Biochemist: Our target is the Frizzled-like (FZ) domain of rat muscle-specific receptor tyrosine kinase, MuSK. The site is a helical surface with flanking loops, and the binder is a nanobody.

The target sequence is: ESKGYCAQYRGEVCDAVLVKDSLVFFNTSYPDPEEAQELLIHTAWNELKAVSPLCRPAAEALLCNHLFQECSPGVLPTPMPICREYCLAVKELFCAKEWLAMEGKTHRGLYRSGMHFLPVPECSKLPSMHQDPTACTRL

The starting nanobody is: EVQLVESGGGLVQPGGSLTLSCAASGFTFSDTNMAWYRQAPGKKRELVAFITSAGSAGYMDSVKGRFTISRDNAKNSVYLQMNSLRAEDTAVYYCAAHSDWFTADSWGQGTLVTVSS

Modelled complex:
Amino acid sequence: ESKGYCAQYRGEVCDAVLVKDSLVFFNTSYPDPEEAQELLIHTAWNELKAVSPLCRPAAEALLCNHLFQECSPGVLPTPMPICREYCLAVKELFCAKEWLAMEGKTHRGLYRSGMHFLPVPECSKLPSMHQDPTACTRL
Amino acid sequence: EVQLVESGGGLVQPGGSLTLSCAASGFTFSDTNMAWYRQAPGKKRELVAFITSAGSAGYMDSVKGRFTISRDNAKNSVYLQMNSLRAEDTAVYYCAAHSDWFTADSWGQGTLVTVSS
């Protein structure tokens, strides 16, 4: 079970992507979660330089909202994952060429190897907006 | 069975250098992102450096410019070159495998680095 808090995003990588003034979840498993999460997204961002212009903005939005999840404050701060449907649209529509370059593997969530590796989540594990539209973030 | 074995820790004076190694087995190393974490006595384990399967590296501000993470896929190994060591770098250093970019899910036993005059 993850412990954390909700706060405004103050980093640089996702500033243009995330909804302005929204609260996002920071995982206190790290003593410096804002810096640690920013390091991880910055490193993933460098891998996105190798993907196509069709894929890049969609993958950027997915990654930023996956790592800096919309956060409901209150007694127990609760992160909200991205909806499965958006994840699938990135994988199957916007980044389909990058996915096909992964030798047609049937695994979900992660692309493999080289300059075409995309750090996307496993879409099948995400909640569906058609089953519960309040359980996930629509993009 | 996933195994990560760290080595190279020891006692070193401030300003000194040390190279840590981590030998990996039991998974496809070349497809896996790797990291070094550290834990000082009485503190939470913290990320130090991260390296992707493609070789892109990132560093926490406390070590940037002093530490270098690298990997050798032919030897299934990841390294941490630590330069300009300080007393606050004293910690047990852990090698970690990230099956997801954002989650460490396999750990080594750790190797102790002590920086003391």
């Amino acid at each position: 079970e993850s412990k954390g808090y909700c706060a405004q995003y103050r980093g640089e990588v996702c500033d243009a992507v995330l909804v302005k003034d929204s609260l996002v979840f920071f995982n206190t498993s790290y003593p410096d979660p804002e810096e640690a999460q920013e390091l991880l997204i910055h490193t993933a961002w460098n891998e996105l330089k190798a993907v196509s212009p069709l894929c890049r903005p969609a993958a950027e939005a997915l990654l930023c909202n996956h790592l800096f999840q919309e956060c409901s404050p209150g007694v127990l701060p609760t992160p909200m994952p991205i909806c499965r449907e958006y994840c699938l649209a990135v994988k199957e529509l916007f980044c389909a060429k990058e996915w096909l370059a992964m030798e047609g593997k049937t695994h979900r969530g992660l692309y493999r190897s080289g300059m075409h590796f995309l750090p996307v989540p496993e879409c099948s594990k995400l909640p569906s907006m058609h089953q519960d539209p309040t359980a996930c973030t629509r993009l | 069975e996933v195994q990560l074995v760290e080595s190279g820790g020891g006692l070193v004076q401030p300003g000194g250098s040390l190279t840590l190694s981590c030998a990996a087995s039991g998974f496809t190393f070349s497809d896996t992102n790797m990291a070094w974490y550290r834990q000082a006595p009485g503190k939470k384990r913290e990320l130090v450096a991260f390296i992707t399967s493609a070789g892109s590296a990132g560093y926490m501000d406390s070590v940037k410019g002093r530490f270098t993470i690298s990997r050798d896929n032919a030897k299934n190994s990841v390294y941490l070159q630590m330069n300009s060591l300080r007393a606050e770098d004293t910690a047990v250093y852990y090698c970690a495998a990230h099956s997801d970019w954002f989650t460490a899910d396999s750990w080594g036993q750790g190797t102790l680095v002590t920086v003391s005059s």

Structural biologist: Nothing here has been measured: the structures and all effects on binding are a model's predictions. Numbering runs sequentially along each chain, without an antibody scheme. Initially, the binder's framework residues Leu47 and Met60 and its CDR2 residue Phe50 lie along the target helix spanning Glu35 to Glu47, with CDR3 alongside.

Biochemist: What does T52Y do in CDR2?

Structural biologist: Thr52 rests against target Glu47 and hydrogen-bonds to it. By the model, the mutant is far less likely to bind than its parent, the starting design. No reliable pose emerges. The long ring probably cannot fit where threonine places its hydroxyl.

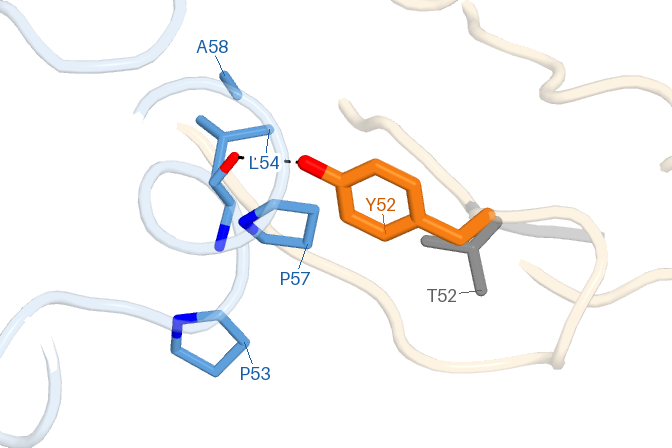
T52Y, with the old binder overlaid on the new pose, shows the old side chain in gray, the new in orange, and target Pro53, Leu54, Pro57 and Ala58 in blue. These views use one predicted model apiece and draw its polar contacts as dashes; the discussion ignores those that don't recur across predictions.

Biochemist: And G58S, in the same loop?

Structural biologist: Gly58 only grazes target Leu39 and Thr43. The predicted chance of binding falls steeply, and the nanobody's placement becomes uncertain. There may be no room for a side chain so near the helix.

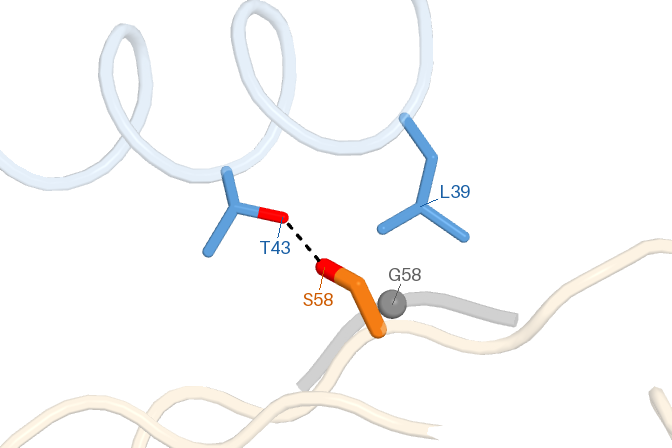
G58S is shown with target Leu39 and Thr43.

Biochemist: What about W101Y in CDR3?

Structural biologist: Trp101 lies against target Thr43, Ala44, Glu47 and Pro119. The model finds this mutant about as likely to bind, so the parent stays. Tyrosine hydrogen-bonds to the target backbone at Thr43 and Ala44 and reaches Phe117 and Val120, while binder Ser56 loses its bond to target Glu47. Gains and losses may cancel.

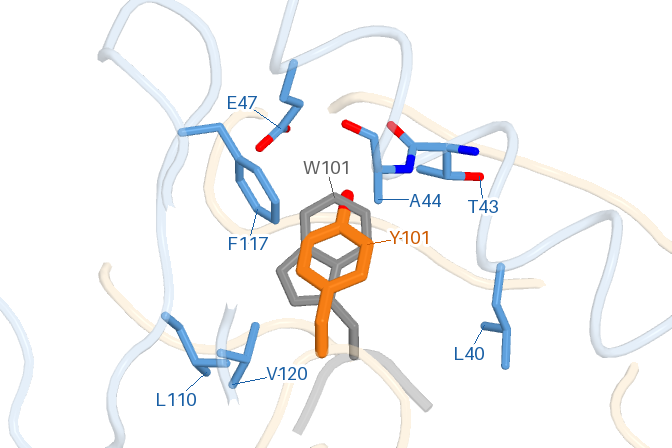
W101Y appears among target Thr43, Ala44, Glu47, Phe117 and Val120.

Biochemist: And W101L?

Structural biologist: Replacing that same tryptophan with leucine makes binding more likely in the model, and this mutant becomes the parent. The pose shifts, with Leu101 against target Leu40, Ala44 and Pro119. Target Tyr30 gains contact with binder Leu47 and a hydrogen bond to binder Phe102's backbone. A compact, branched side chain seems to suit this nonpolar patch.

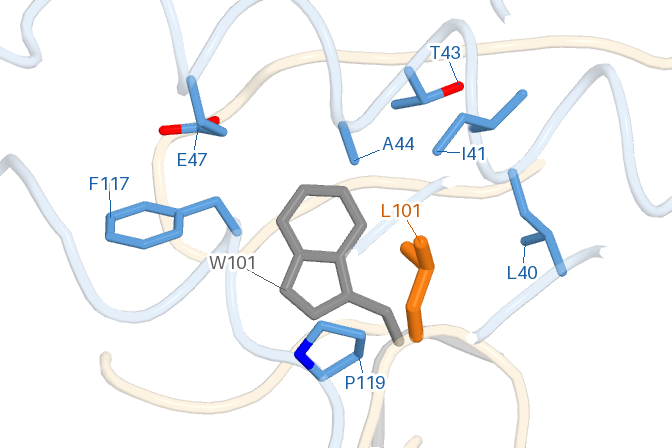
W101L is shown with target Leu40, Ala44, Glu47 and Pro119.

Biochemist: How does A54K fare in CDR2?

Structural biologist: Ala54 just brushes target Glu47. The mutant is predicted to be much less likely to bind. Lysine meets target Glu47 and Gly114 without forming a salt bridge. Although binder Asp31 gains one with target Arg112, binder Leu47 and Leu101 lose target Tyr30 and Ala44, respectively. Accommodating lysine may disturb that packing.

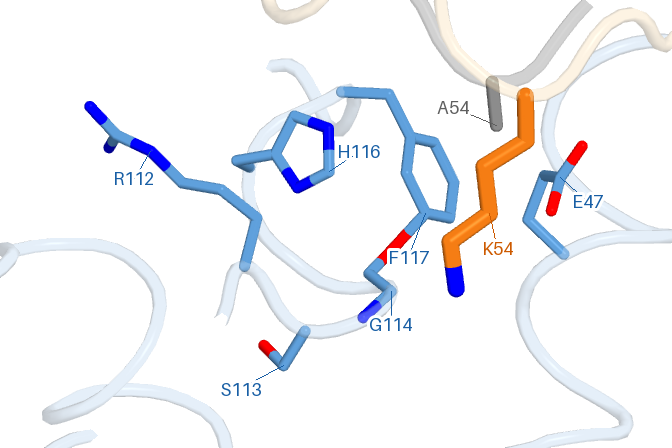
A54K appears beside target Glu47, Arg112 and Gly114.

Biochemist: What about its neighbour, with S53T?

Structural biologist: Ser53 hydrogen-bonds to target His116. The computed likelihood of binding is essentially unchanged, and serine stays. Threonine leans on His116 instead of bonding to it, apparently an even exchange.

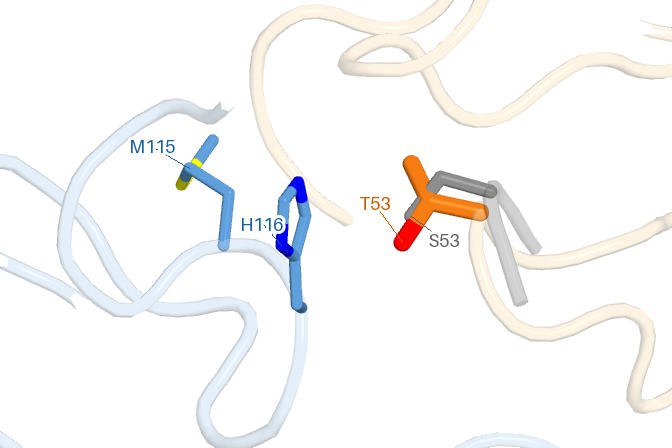
S53T is shown with target Met115 and His116.

Biochemist: And A57T, further along CDR2?

Structural biologist: Ala57 makes only glancing contact with target Thr43. This mutant is less likely to bind, by the model. Threonine adds nothing locally, while binder Leu47 loses target Tyr30 and Leu39, and binder Phe102 loses its backbone bond. Those losses may outweigh new contacts elsewhere.

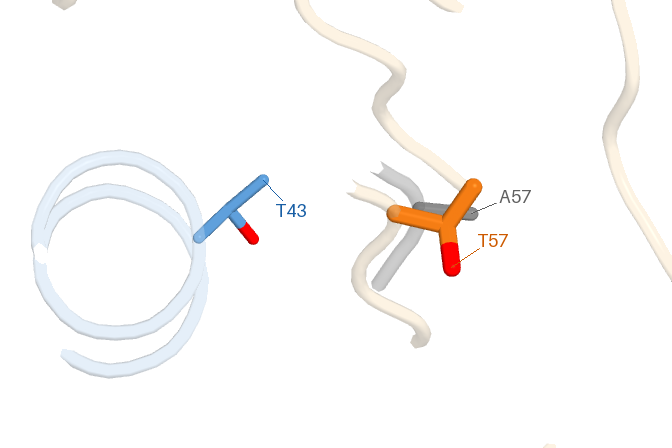
A57T appears next to target Thr43.

Biochemist: What happens with L101F in CDR3?

Structural biologist: Leu101 sits against target Leu40, Ala44 and Pro119. With phenylalanine, the model makes binding far less likely and offers no dependable pose. Both residues are hydrophobic, so shape is the likelier cause.

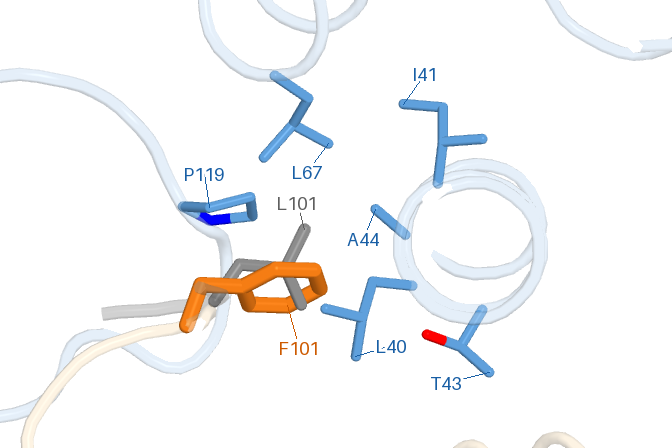
L101F is shown among target Leu40, Ala44, Leu67 and Pro119.

Biochemist: How about Y59W in CDR2?

Structural biologist: Tyr59 scarcely reaches target Leu39. Predicted binding is about as likely as before, so the parent stands. Tryptophan hardly touches Leu39 either. Elsewhere, a new salt bridge from binder Asp31 to target Arg112 may offset losses such as binder Leu101's contact with target Leu40.

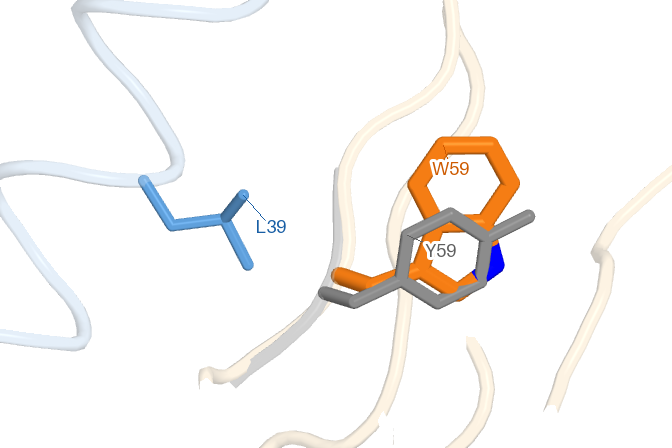
Y59W appears beside target Leu39.

Biochemist: What does G58S do in the parent carrying Leu101?

Structural biologist: Gly58 still skims target Leu39 and Thr43. Again the mutant is far less likely to bind in the model, with no trustworthy placement. The same result in both parents suggests a need for glycine's small size or backbone freedom.

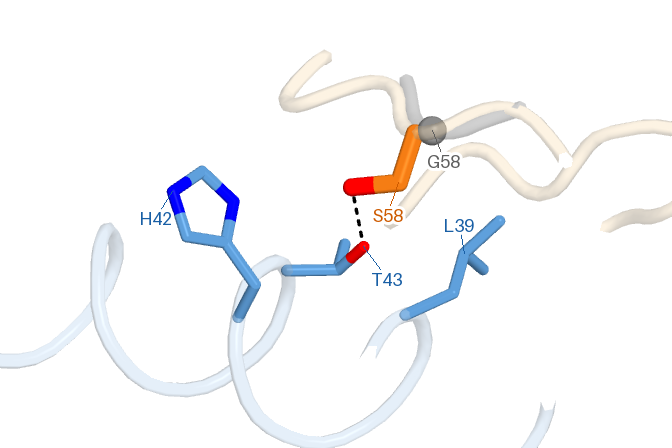
G58S is shown with target Leu39, His42 and Thr43.

Biochemist: And S56A, nearby in CDR2?

Structural biologist: Ser56 hydrogen-bonds to target Glu47. Removing its hydroxyl lowers the predicted likelihood of binding. Alanine merely brushes target Thr43 and Asn46, and binder Phe102 loses its backbone bond to target Tyr30. The hydroxyl probably matters as a partner for the carboxylate.

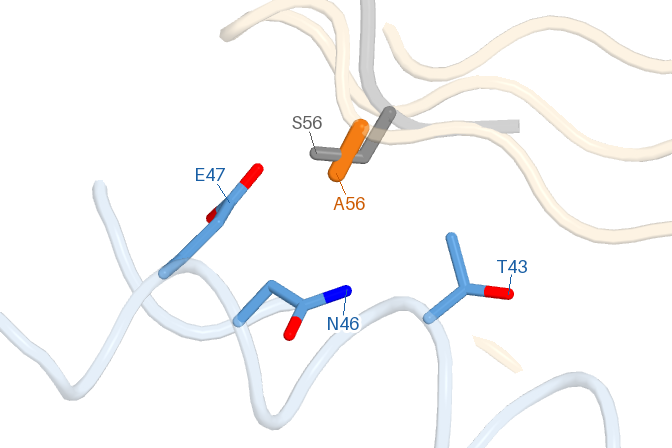
S56A appears with target Thr43, Asn46 and Glu47.

Biochemist: What about Y59V?

Structural biologist: This replaces the tyrosine at the edge of target Leu39. The model judges the mutant more likely to bind, making it the parent, with Val59 and Leu101. Valine touches Leu39 just as lightly, so the contacts do not explain the gain.

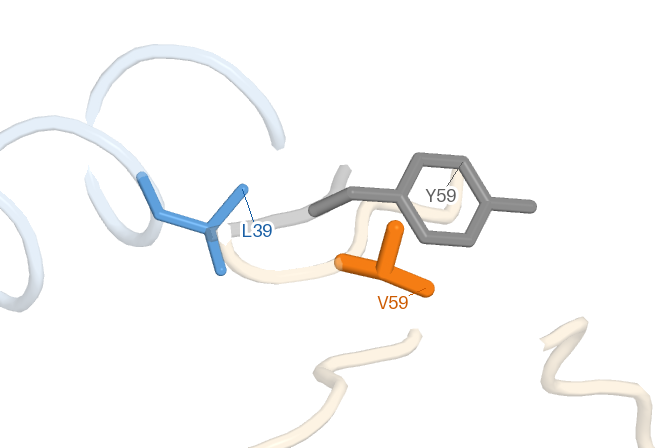
Y59V is shown beside target Leu39.

Biochemist: How does D100I fare in CDR3?

Structural biologist: Asp100 has only faint contact with target His66. Binding becomes far less likely by the model, and no pose is convincing. Aspartate may support the loop's shape or favor solvent exposure in a way isoleucine cannot.

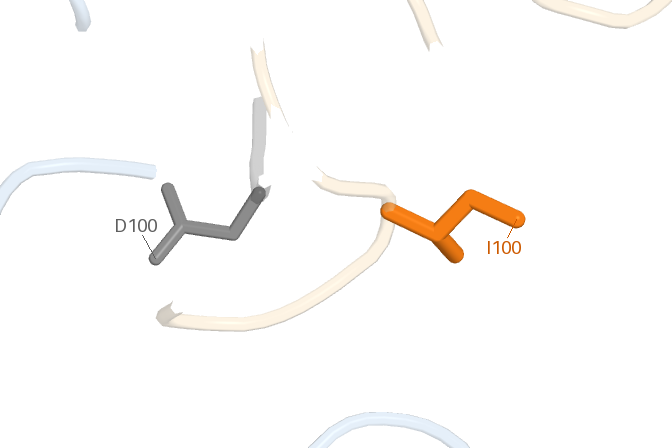
D100I is shown with the old binder overlaid on the new pose and no target residue near enough to draw.

Biochemist: And F102S, in the same loop?

Structural biologist: Phe102 presses against target Gln37, His66 and Leu67, and its backbone bonds to target Tyr30. The mutant is predicted to be more likely to bind, so Ser102 joins the parent. Serine hydrogen-bonds to target His66. Binder Asp100 now meets target Val120 and Pro121, and binder Leu101 forms a backbone-to-backbone hydrogen bond with target Pro119. Removing the ring may let CDR3 settle against that target loop.

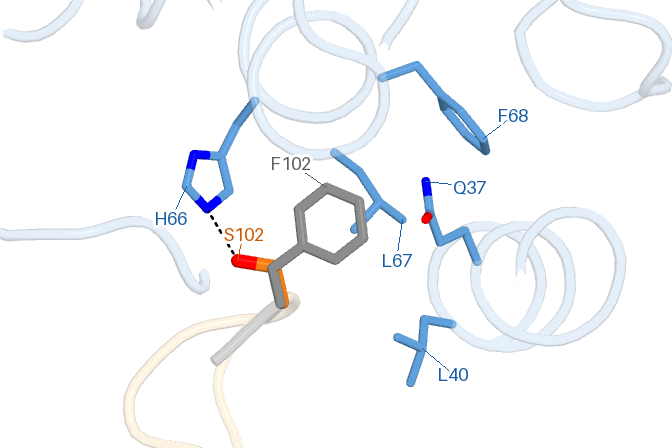
F102S appears among target Gln37, His66 and Leu67.

Biochemist: What does L101W do in this parent?

Structural biologist: Leu101 now nestles among target Leu40, Ile41, Ala44, Leu67 and Pro119. Restoring tryptophan leaves the nanobody much less likely to bind, according to the model, and its pose is unresolved. The starting design accommodates this ring, but the altered interface probably lacks room.

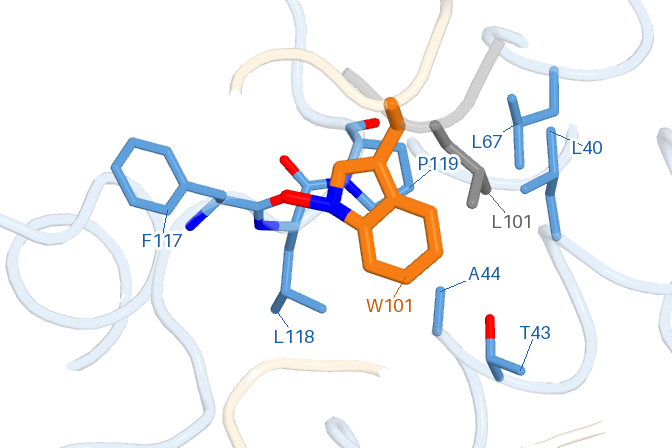
L101W is shown with target Leu40, Ala44, Leu67 and Pro119.

Biochemist: And L101F in this parent?

Structural biologist: It replaces the same enclosed leucine. The modelled likelihood of binding drops, though less sharply than with tryptophan. Phenylalanine contacts target Leu40, Ala44, Leu63, Leu67 and Pro119, but loses Ile41 and the backbone bond to Pro119. Binder Leu47 also parts from target Leu40, suggesting that the ring fits at its surroundings' expense.

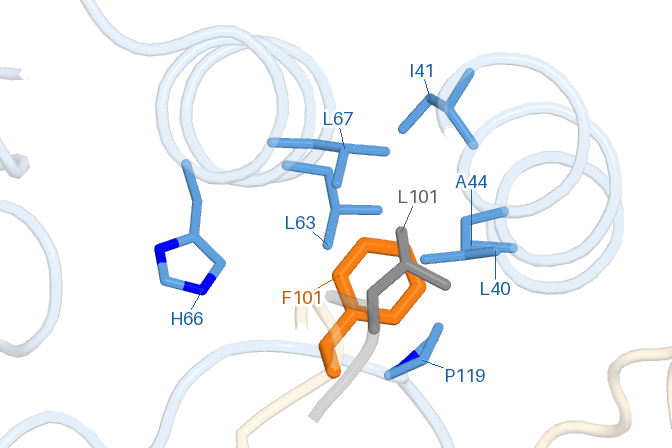
L101F appears among target Leu40, Ile41, Leu63, Leu67 and Pro119.

Biochemist: What about D100Y?

Structural biologist: Asp100 now hydrogen-bonds to target His66 and rests on Val120 and Pro121. By the model, this mutant is far less likely to bind. Tyrosine keeps that packing and reaches target Arg112, Ser113 and Leu118, but the His66 bond disappears, and binder Leu47 loses target Tyr30 and Leu40. As with isoleucine, giving up a small, charged side chain appears costly.

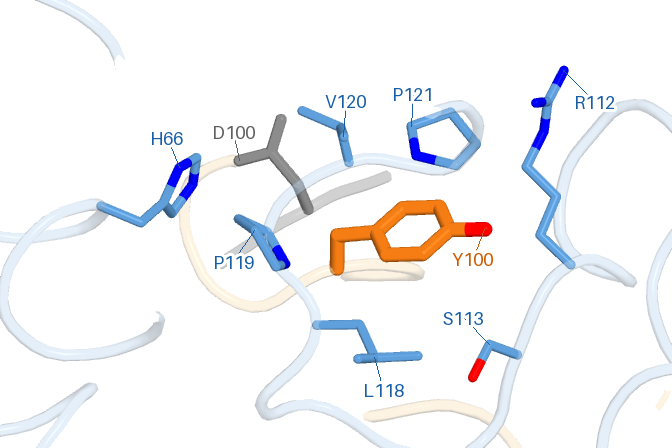
D100Y is shown with target His66, Arg112, Leu118, Val120 and Pro121.

Biochemist: Which design comes out best overall?

Structural biologist: The one carrying Y59V, W101L and F102S. The model finds it far more likely to bind than the start and is confident about its interface.

Its sequence is: EVQLVESGGGLVQPGGSLTLSCAASGFTFSDTNMAWYRQAPGKKRELVAFITSAGSAGVMDSVKGRFTISRDNAKNSVYLQMNSLRAEDTAVYYCAAHSDLSTADSWGQGTLVTVSS

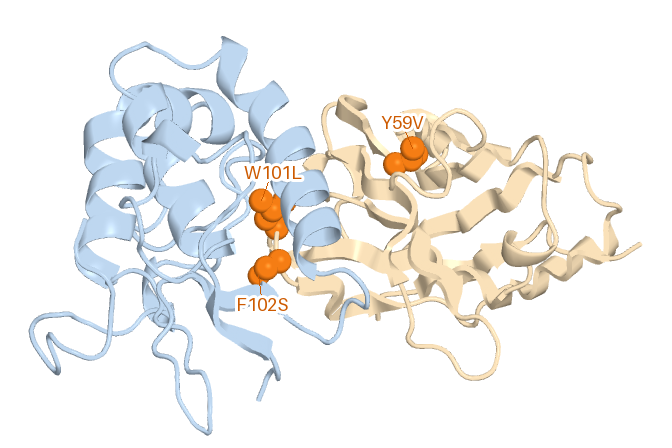
The final complex shows the target in pale blue and the binder in pale orange, with side chains that differ from the start as orange spheres.

Biochemist: So what does this target want from a binder?

Structural biologist: The predictions favor a hydrophobic centre with small polar partners around it. Binder Leu47, Phe50 and Met60 cover the target helix around Leu39 and Leu40. Binder Tyr37, Lys44 and Glu46 meet the target loop from Thr28 to Pro31, and binder Asp61's backbone bonds to target Glu35 despite their like charges. No mutant tests those positions.

In CDR3, the model prefers leucine at 101 over the aromatics tried, filling the space between target Leu40, Leu67 and Pro119, with binder Asp100 and Ser102 bonding to target His66. In CDR2, it favors the short hydroxyl side chains of Thr52 and Ser56 facing target Glu47, glycine at 58 and, for unclear reasons, valine at 59. It disfavors tyrosine at binder position 52, lysine at 54, threonine at 57 and bulky replacements for Asp100. Extra contacts around the rim do not appear to repay lost packing on the central helix.